User: The target is a lipoprotein from Flammeovirga: MNCRFLFYTLLSLITISLFTTCSDDEHQMVFEKIITSEPTLVENGEIIQFVDSTVLKLNIEEEKVFGEFDWNTSNTERISGKLIGTIHDNVIKAICSYEQGGSLIREEKVIKLGKNFAHFRIGGKMKLQDGVYLYSSNDENVEYGAKIPRKF

The starting minibinder is: MSERDRENKEEFRFELRKAKERIQDYLSRPSSLYLYEIERALKQIEDHFDEGEVLERIDKFEEIAEAYLGGDKAKEIAEDLRDAYRELRSR

A model of the two together, with the target as the first chain:
């Protein structure tokens, strides 16, 4: 039996397995924005600099969206949540579930996808309905915030 | 603090975070001074929520935010906070 042939067959099987695993990872999109403010002197003599980060991870299967949202800002409680929703015409409507102050919060996130970025709906009134904060208007004048570039 | 007041404070914390999200999106190149003063003003509203004078503290927030965001954006955010506060207190 030729050892080279067996070796190539084993590499092919390993490559197929890795490709299947990489294919699952390649379906995940990762968007990341890190904003670093300029240093400044405050009244108590300290020099401060704020670092804010947003990480959005999305897996999209047909019209279904599953994801993770992480928003970490200076001097505030970090938001780390799970997203479940749908996508239509590059607009995601998902419910983000996270903990704040010991309470479970559920809020709607509206996310517009571009080729190499994502950005969230900003503004617009929200109402608490059956334990979920939902946008109370579906106006055609939806404002979207800063673009979050795609990293993977 | 009563249980209702605690629940109102927690719901209002959601509104304060939404305000911070909007402010950070408006400040494409934020300075630490803007963030420090604006976040400090929002924290004053939160920390003193159960002590009264919330509308007055929102007015102070608007004044500070106007210096960095301009009057239209600062007013829009402040009015949303006022509306949320009034709605919570009317329950």
């Amino acid at each position: 039996m030729n050892c080279r042939f067996l070796f190539y067959t084993l590499l092919s099987l390993i490559t197929i397995s890795l490709f299947t695993t990489c294919s699952d990872d390649e379906h995940q999109m990762v968007f990341e924005k890190i904003i670093t403010s300029e240093p400044t002197l405050v009244e108590n003599g300290e020099i401060i600099q704020f670092v804010d980060s947003t990480v959005l991870k999305l897996n999209i299967e047909e019209e279904k969206v599953f994801g993770e949202f992480d928003w970490n800002t200076s001097n505030t409680e970090r938001i780390s949540g799970k997203l479940i929703g749908t996508i239509h015409d590059n607009v995601i409507k998902a419910i983000c579930s996270y903990e704040q102050g010991g309470s479970l919060i559920r809020e709607e996130k509206v996310i517009k996808l571009g080729k190499n970025f994502a950005h969230f709906r900003i503004g617009g009134k929200m109402k608490l309905q059956d334990g979920v904060y939902l946008y109370s208007s579906n106006d055609e004048n939806v404002e979207y915030g800063a673009k979050i570039p795609r990293k993977f | 603090m009563s249980e209702r007041d605690r629940e109102n404070k927690e719901e209002f914390r959601f509104e304060l975070r939404k305000a911070k999200e909007r402010i950070q999106d408006y400040l494409s190149r934020p300075s630490s001074l803007y963030l420090y003063e604006i976040e400090r003003a929002l924290k004053q509203i939160e920390d003193h929520f159960d002590e009264g004078e919330v509308l007055e503290r929102i007015d102070k927030f608007e004044e500070i935010a106007e210096a960095y965001l301009g009057g239209d954006k600062a007013k829009e955010i402040a009015e949303d906070l006022r509306d949320a506060y009034r709605e919570l207190r009317s329950r």

All structures and outcomes here are computed from models of the binding interface, not measured.

Does the Y26A variant enhance binding to the target?

Reply: No, it is predicted to reduce binding greatly. Binder Tyr26, in helix 1, only grazes target Ile122 and Glu143, and alanine keeps no lasting contact. Such light contacts do not explain so large a loss.

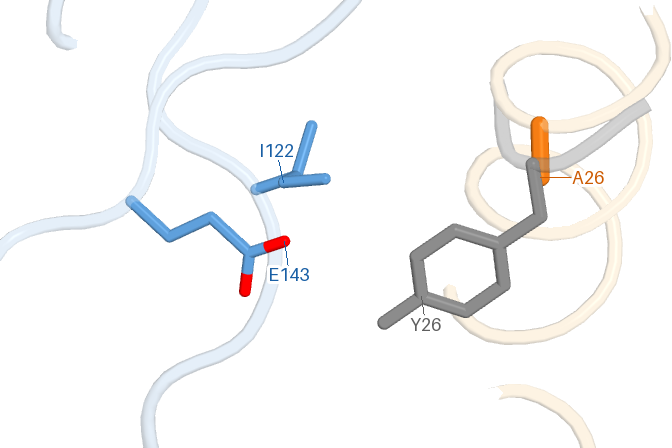
Y26A beside target Ile122 and Glu143, with the old side chain gray, the new one orange and target residues blue. These views use one predicted model apiece and draw its polar contacts as dashes; a bond that most other predictions lack is treated as absent in the text.

User: Predict the consequence of E21D for target engagement.

Reply: Probably weaker engagement. Binder Glu21, in helix 1, rests against target Trp71 and forms a salt bridge with target Lys109, close to the target's like-charged Glu107. Aspartate keeps only the Trp71 contact, perhaps being too short to bridge. Binder Ser32 also loses its hydrogen bond to the target Ile48 backbone.

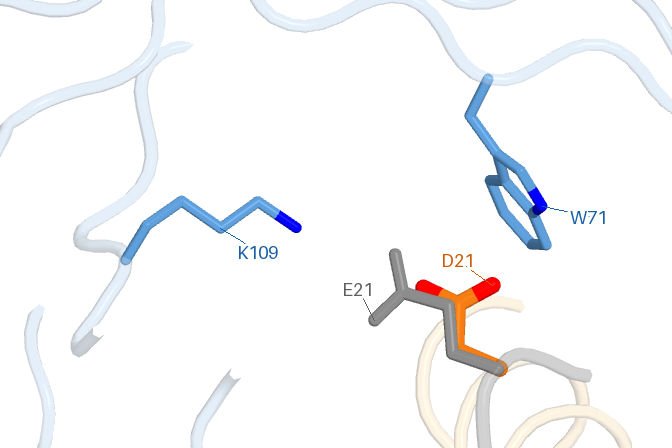
E21D with target Trp71 and Lys109.

User: Is Y36K worse at binding than the parent sequence, the best design so far?

Reply: Yes, it is predicted to be far worse. Binder Tyr36, in helix 2, covers target Val42, Ile48 and Phe50. With lysine the binder cannot be placed reliably, possibly because a charge suits this hydrophobic patch poorly.

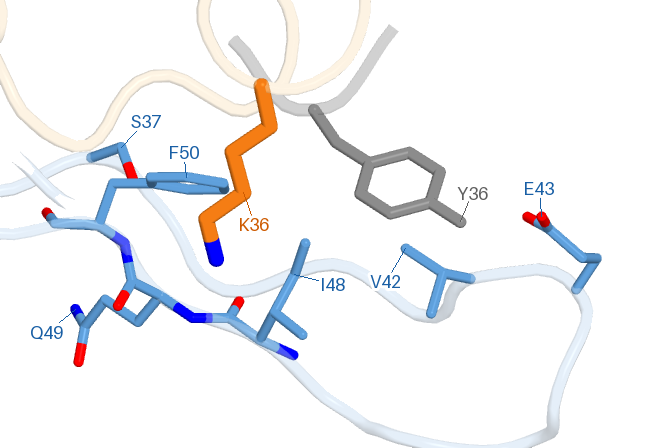
Y36K overlaid on the earlier pose, near target Val42, Ile48 and Phe50.

User: Can L35Q be regarded as beneficial for engagement?

Reply: No, it is predicted to be inconsequential. At this helix 2 position, glutamine keeps leucine's contact with target Phe50 and adds a hydrogen bond to target Asp52. Binder Ser32 loses its bond to target Ile48, which may offset the gain.

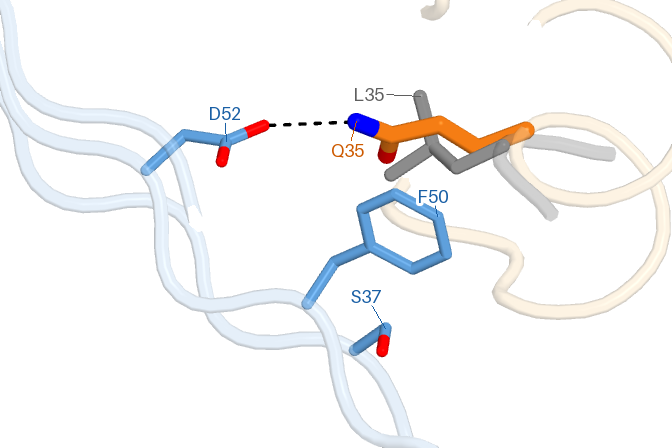
L35Q with target Ser37, Phe50 and Asp52.

User: Does Y36V enhance binding?

Reply: No, predicted binding is essentially unaltered. Valine gives up tyrosine's hydrophobic contacts, and binder Ser32 parts from target Ile48. However, binder Arg22 gains a salt bridge and binder Tyr26 a hydrogen bond to target Glu143, which may compensate. Losing the ring is thus unlikely to explain the lysine result alone.

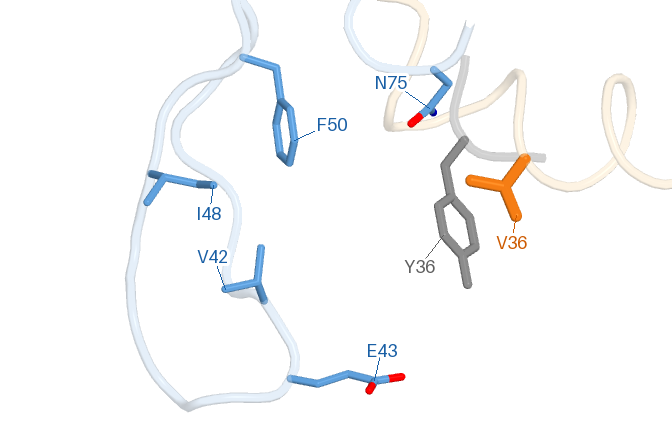
Y36V with target Val42, Ile48 and Phe50.

User: Predict the consequence of S32L.

Reply: Probably weaker engagement. Binder Ser32, in helix 2, hydrogen-bonds to target Ser37 and the backbones of target Glu38 and Ile48. Leucine touches target Ser37 and Phe50 but makes none of those bonds. Its bulk may also displace the helix, since binder Leu35 loses target Phe50 and binder Tyr36 loses target Ile48.

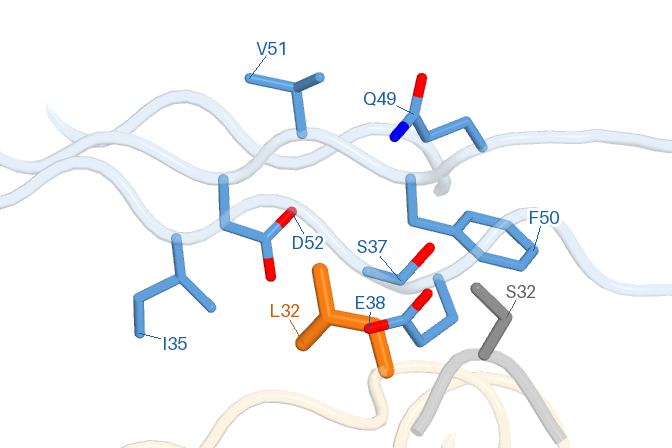
S32L with target Ser37, Glu38 and Phe50.

User: Is E11V worse at binding than the parent sequence?

Reply: No, they are predicted to be comparable. Binder Glu11, in helix 1, only brushes target Leu128 and Tyr133, and valine brushes just the latter, so little seems to be at stake.

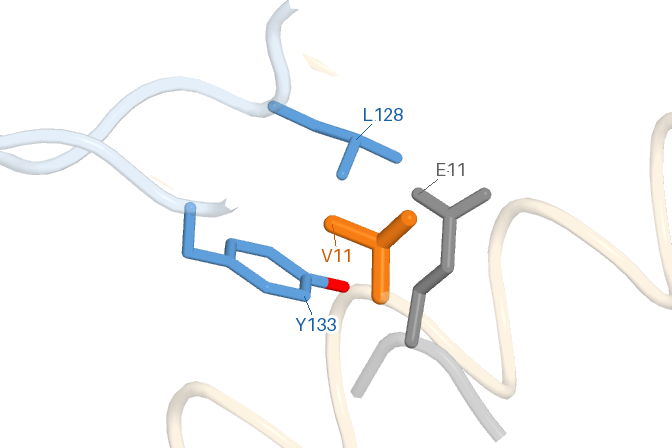
E11V with target Leu128 and Tyr133.

User: Can Y26F be regarded as beneficial?

Reply: No, it is predicted to be highly detrimental. Removing just the hydroxyl of binder Tyr26 leaves no reliable placement on the target. This suggests the hydroxyl matters, though tyrosine's faint contacts with target Ile122 and Glu143 do not show why.

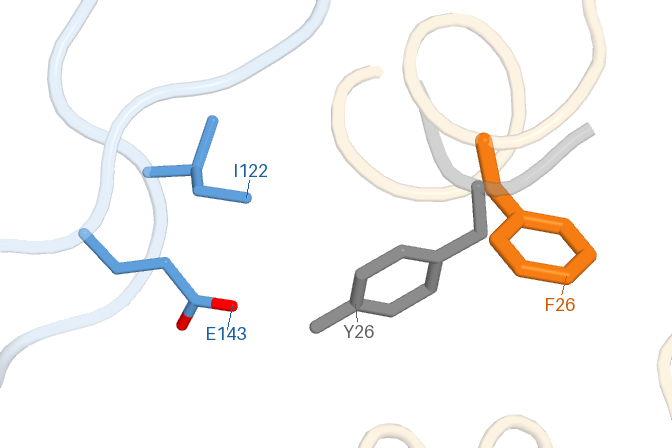
Y26F with target Ile122 and Glu143.

User: Does E21R enhance binding?

Reply: No, modelled binding is about the same. Arginine loses the salt bridge to target Lys109 but keeps target Trp71, reaches target Phe69 and hydrogen-bonds to target Thr54. Nearby, binder Lys18 trades its bridge to target Glu107 for contacts with target Gly124 and Met126. Unlike aspartate, arginine appears to replace what it gives up.

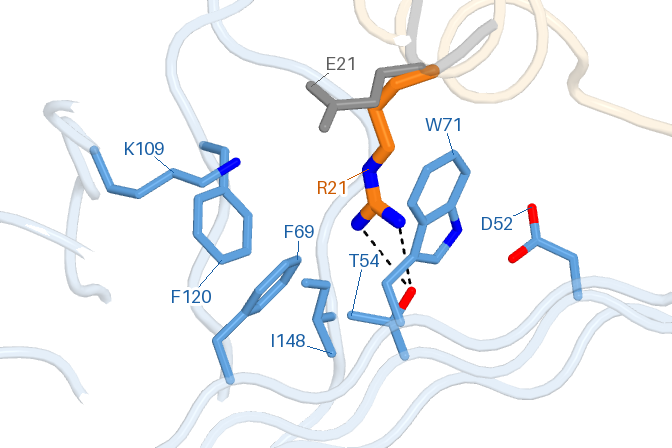
E21R with target Thr54, Phe69, Trp71 and Lys109.

User: Predict the consequence of L35R for engagement.

Reply: Probably stronger engagement, so L35R joins the parent sequence. Arginine still lies against target Phe50 and adds a salt bridge to target Asp52. Binder Ser32 loses its hydrogen bond to target Ile48, as it does with L35Q, so the charge pairing is the likely advantage over glutamine.

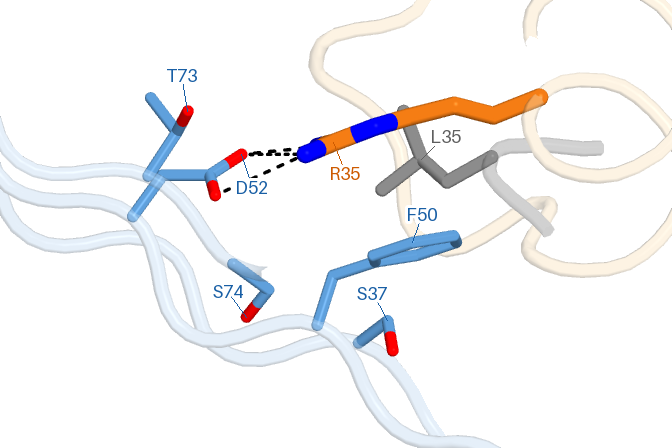
L35R with target Phe50 and Asp52.

User: On this new background, is Y26F worse than the parent sequence?

Reply: Yes, it is predicted to be worse. Binder Tyr26 now sits against target Ile122 and hydrogen-bonds to target Glu143. Phenylalanine cannot make that bond and only skims both, suggesting that the hydroxyl anchors the ring. A new salt bridge from binder Lys20 to target Glu77 does not make up the difference.

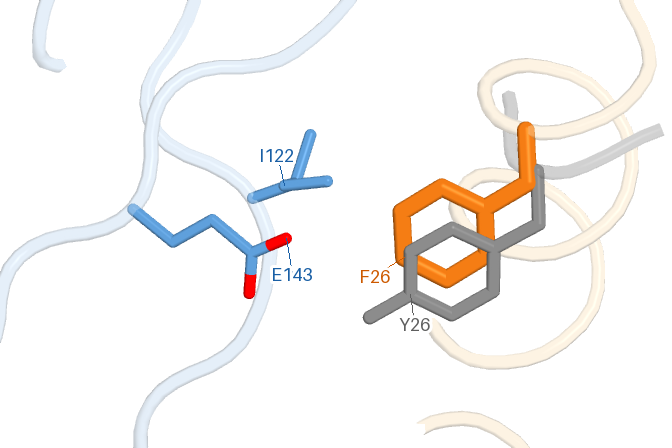
Y26F beside target Ile122 and Glu143.

User: Can R22Q be regarded as beneficial?

Reply: No, it is predicted to be detrimental. Both side chains at this helix 1 position contact target Gly123, but with glutamine, binder Tyr26 loses its packing against target Ile122. Arginine may help hold that tyrosine in place.

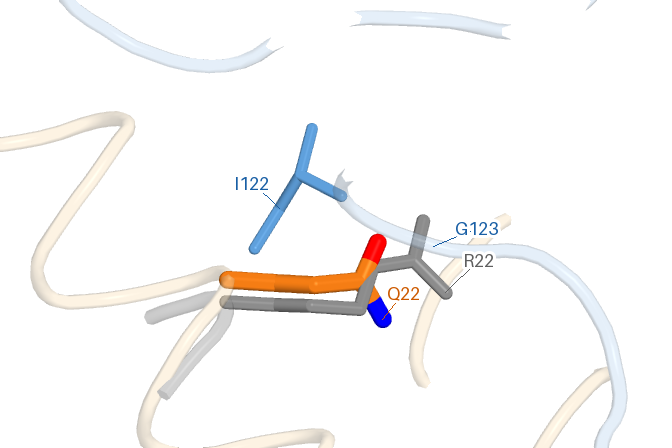
R22Q with target Ile122 and Gly123.

User: Does E39L enhance binding?

Reply: No, predicted binding hardly changes. Binder Glu39, in helix 2, scarcely reaches target Phe50, whereas leucine packs against it. Binder Lys20 also bridges to target Glu77, and binder Gln24 gains contacts with target Asp52 and Trp71. Why these additions bring no benefit is unclear.

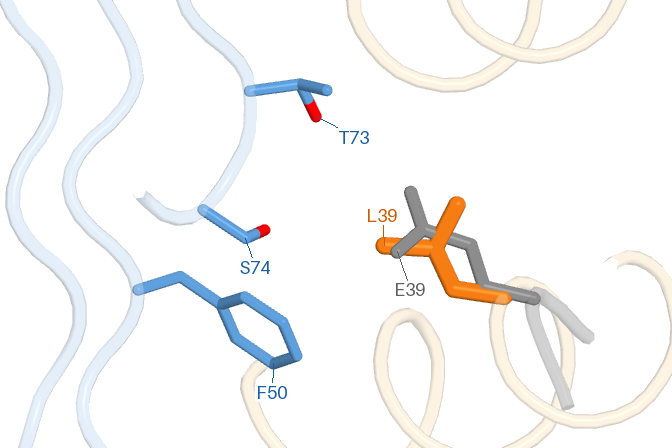
E39L with target Phe50, Thr73 and Ser74.

User: Predict the consequence of Q24Y.

Reply: Probably stronger engagement, and Q24Y joins L35R in the parent sequence. Binder Gln24, in helix 1, contacts target Thr73, while tyrosine spans both Thr73 and target Trp71. Its broad ring plausibly covers this partly aromatic surface better. Binder Glu11 also settles against target Leu128.

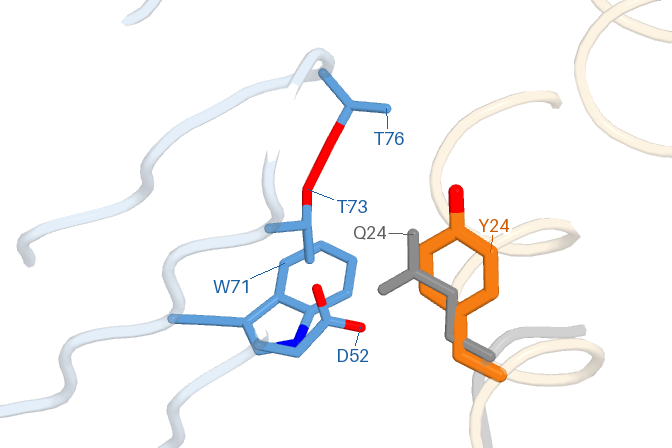
Q24Y with target Trp71 and Thr73.

User: Is E10D worse at binding than the parent sequence?

Reply: No, they are comparable in the predictions. Binder Glu10, in helix 1, has only a marginal contact with target Ser103, which the shorter aspartate drops. Binder Lys73 gains a salt bridge to target Glu143 without evident benefit, and this round leaves the parent sequence unchanged.

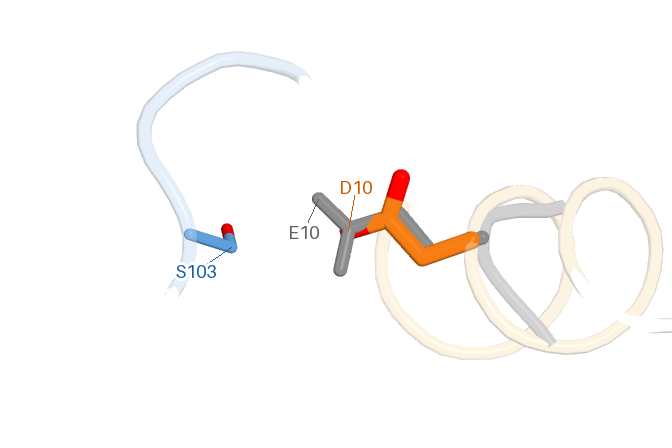
E10D with target Ser103.

User: Can D25E be regarded as beneficial?

Reply: No, it is predicted to be inconsequential and is not kept. Like binder Asp25 in helix 1, glutamate contacts target Ile122 and Gly145 and hydrogen-bonds to the target Ala146 backbone. It loses packing against Ala146, while binder Tyr26 gains packing against target Glu143, apparently an even trade.

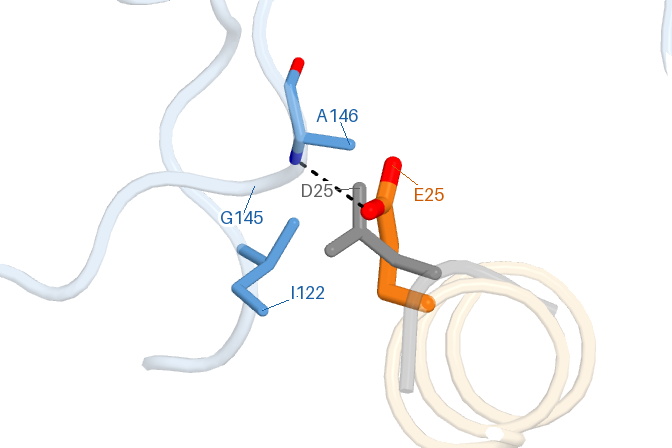
D25E with target Ile122, Gly145 and Ala146.

User: Which design is best overall, and what does this target want from a binder?

Reply: The best carries Q24Y and L35R and is predicted to bind far better than the start: MSERDRENKEEFRFELRKAKERIYDYLSRPSSLYRYEIERALKQIEDHFDEGEVLERIDKFEEIAEAYLGGDKAKEIAEDLRDAYRELRSR

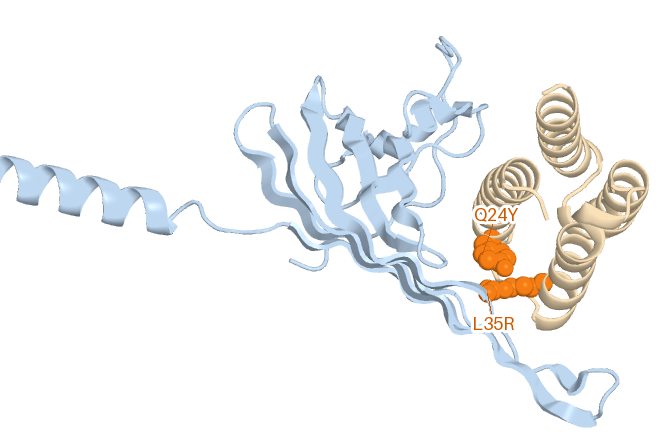
The final complex, with the target pale blue, the binder pale orange and the Q24Y and L35R side chains as orange spheres.

On binder helix 1, the predictions favor an aromatic Tyr24 over target Trp71 and Thr73, and Tyr26 with its hydroxyl on target Glu143, apparently supported by binder Arg22. Position 21 accepts the longer glutamate or arginine, and position 25 either acid. Binder Phe14 lies on the target's hydrophobic Ile105, Met126 and Tyr133, and binder Arg17 and Lys18 pair with target Glu107, though no round tests these three.

On binder helix 2, they favor a small, hydrogen-bonding Ser32 beside target Ser37 and Glu38, and a long, positive Arg35 that reaches both target Phe50 and Asp52. Position 36 tolerates tyrosine or valine.

The predictions argue against alanine or phenylalanine at binder position 26, aspartate at 21, glutamine at 22, bulky leucine at 32 and charged lysine at 36. The edits tried at 10, 11 and 39 make little predicted difference.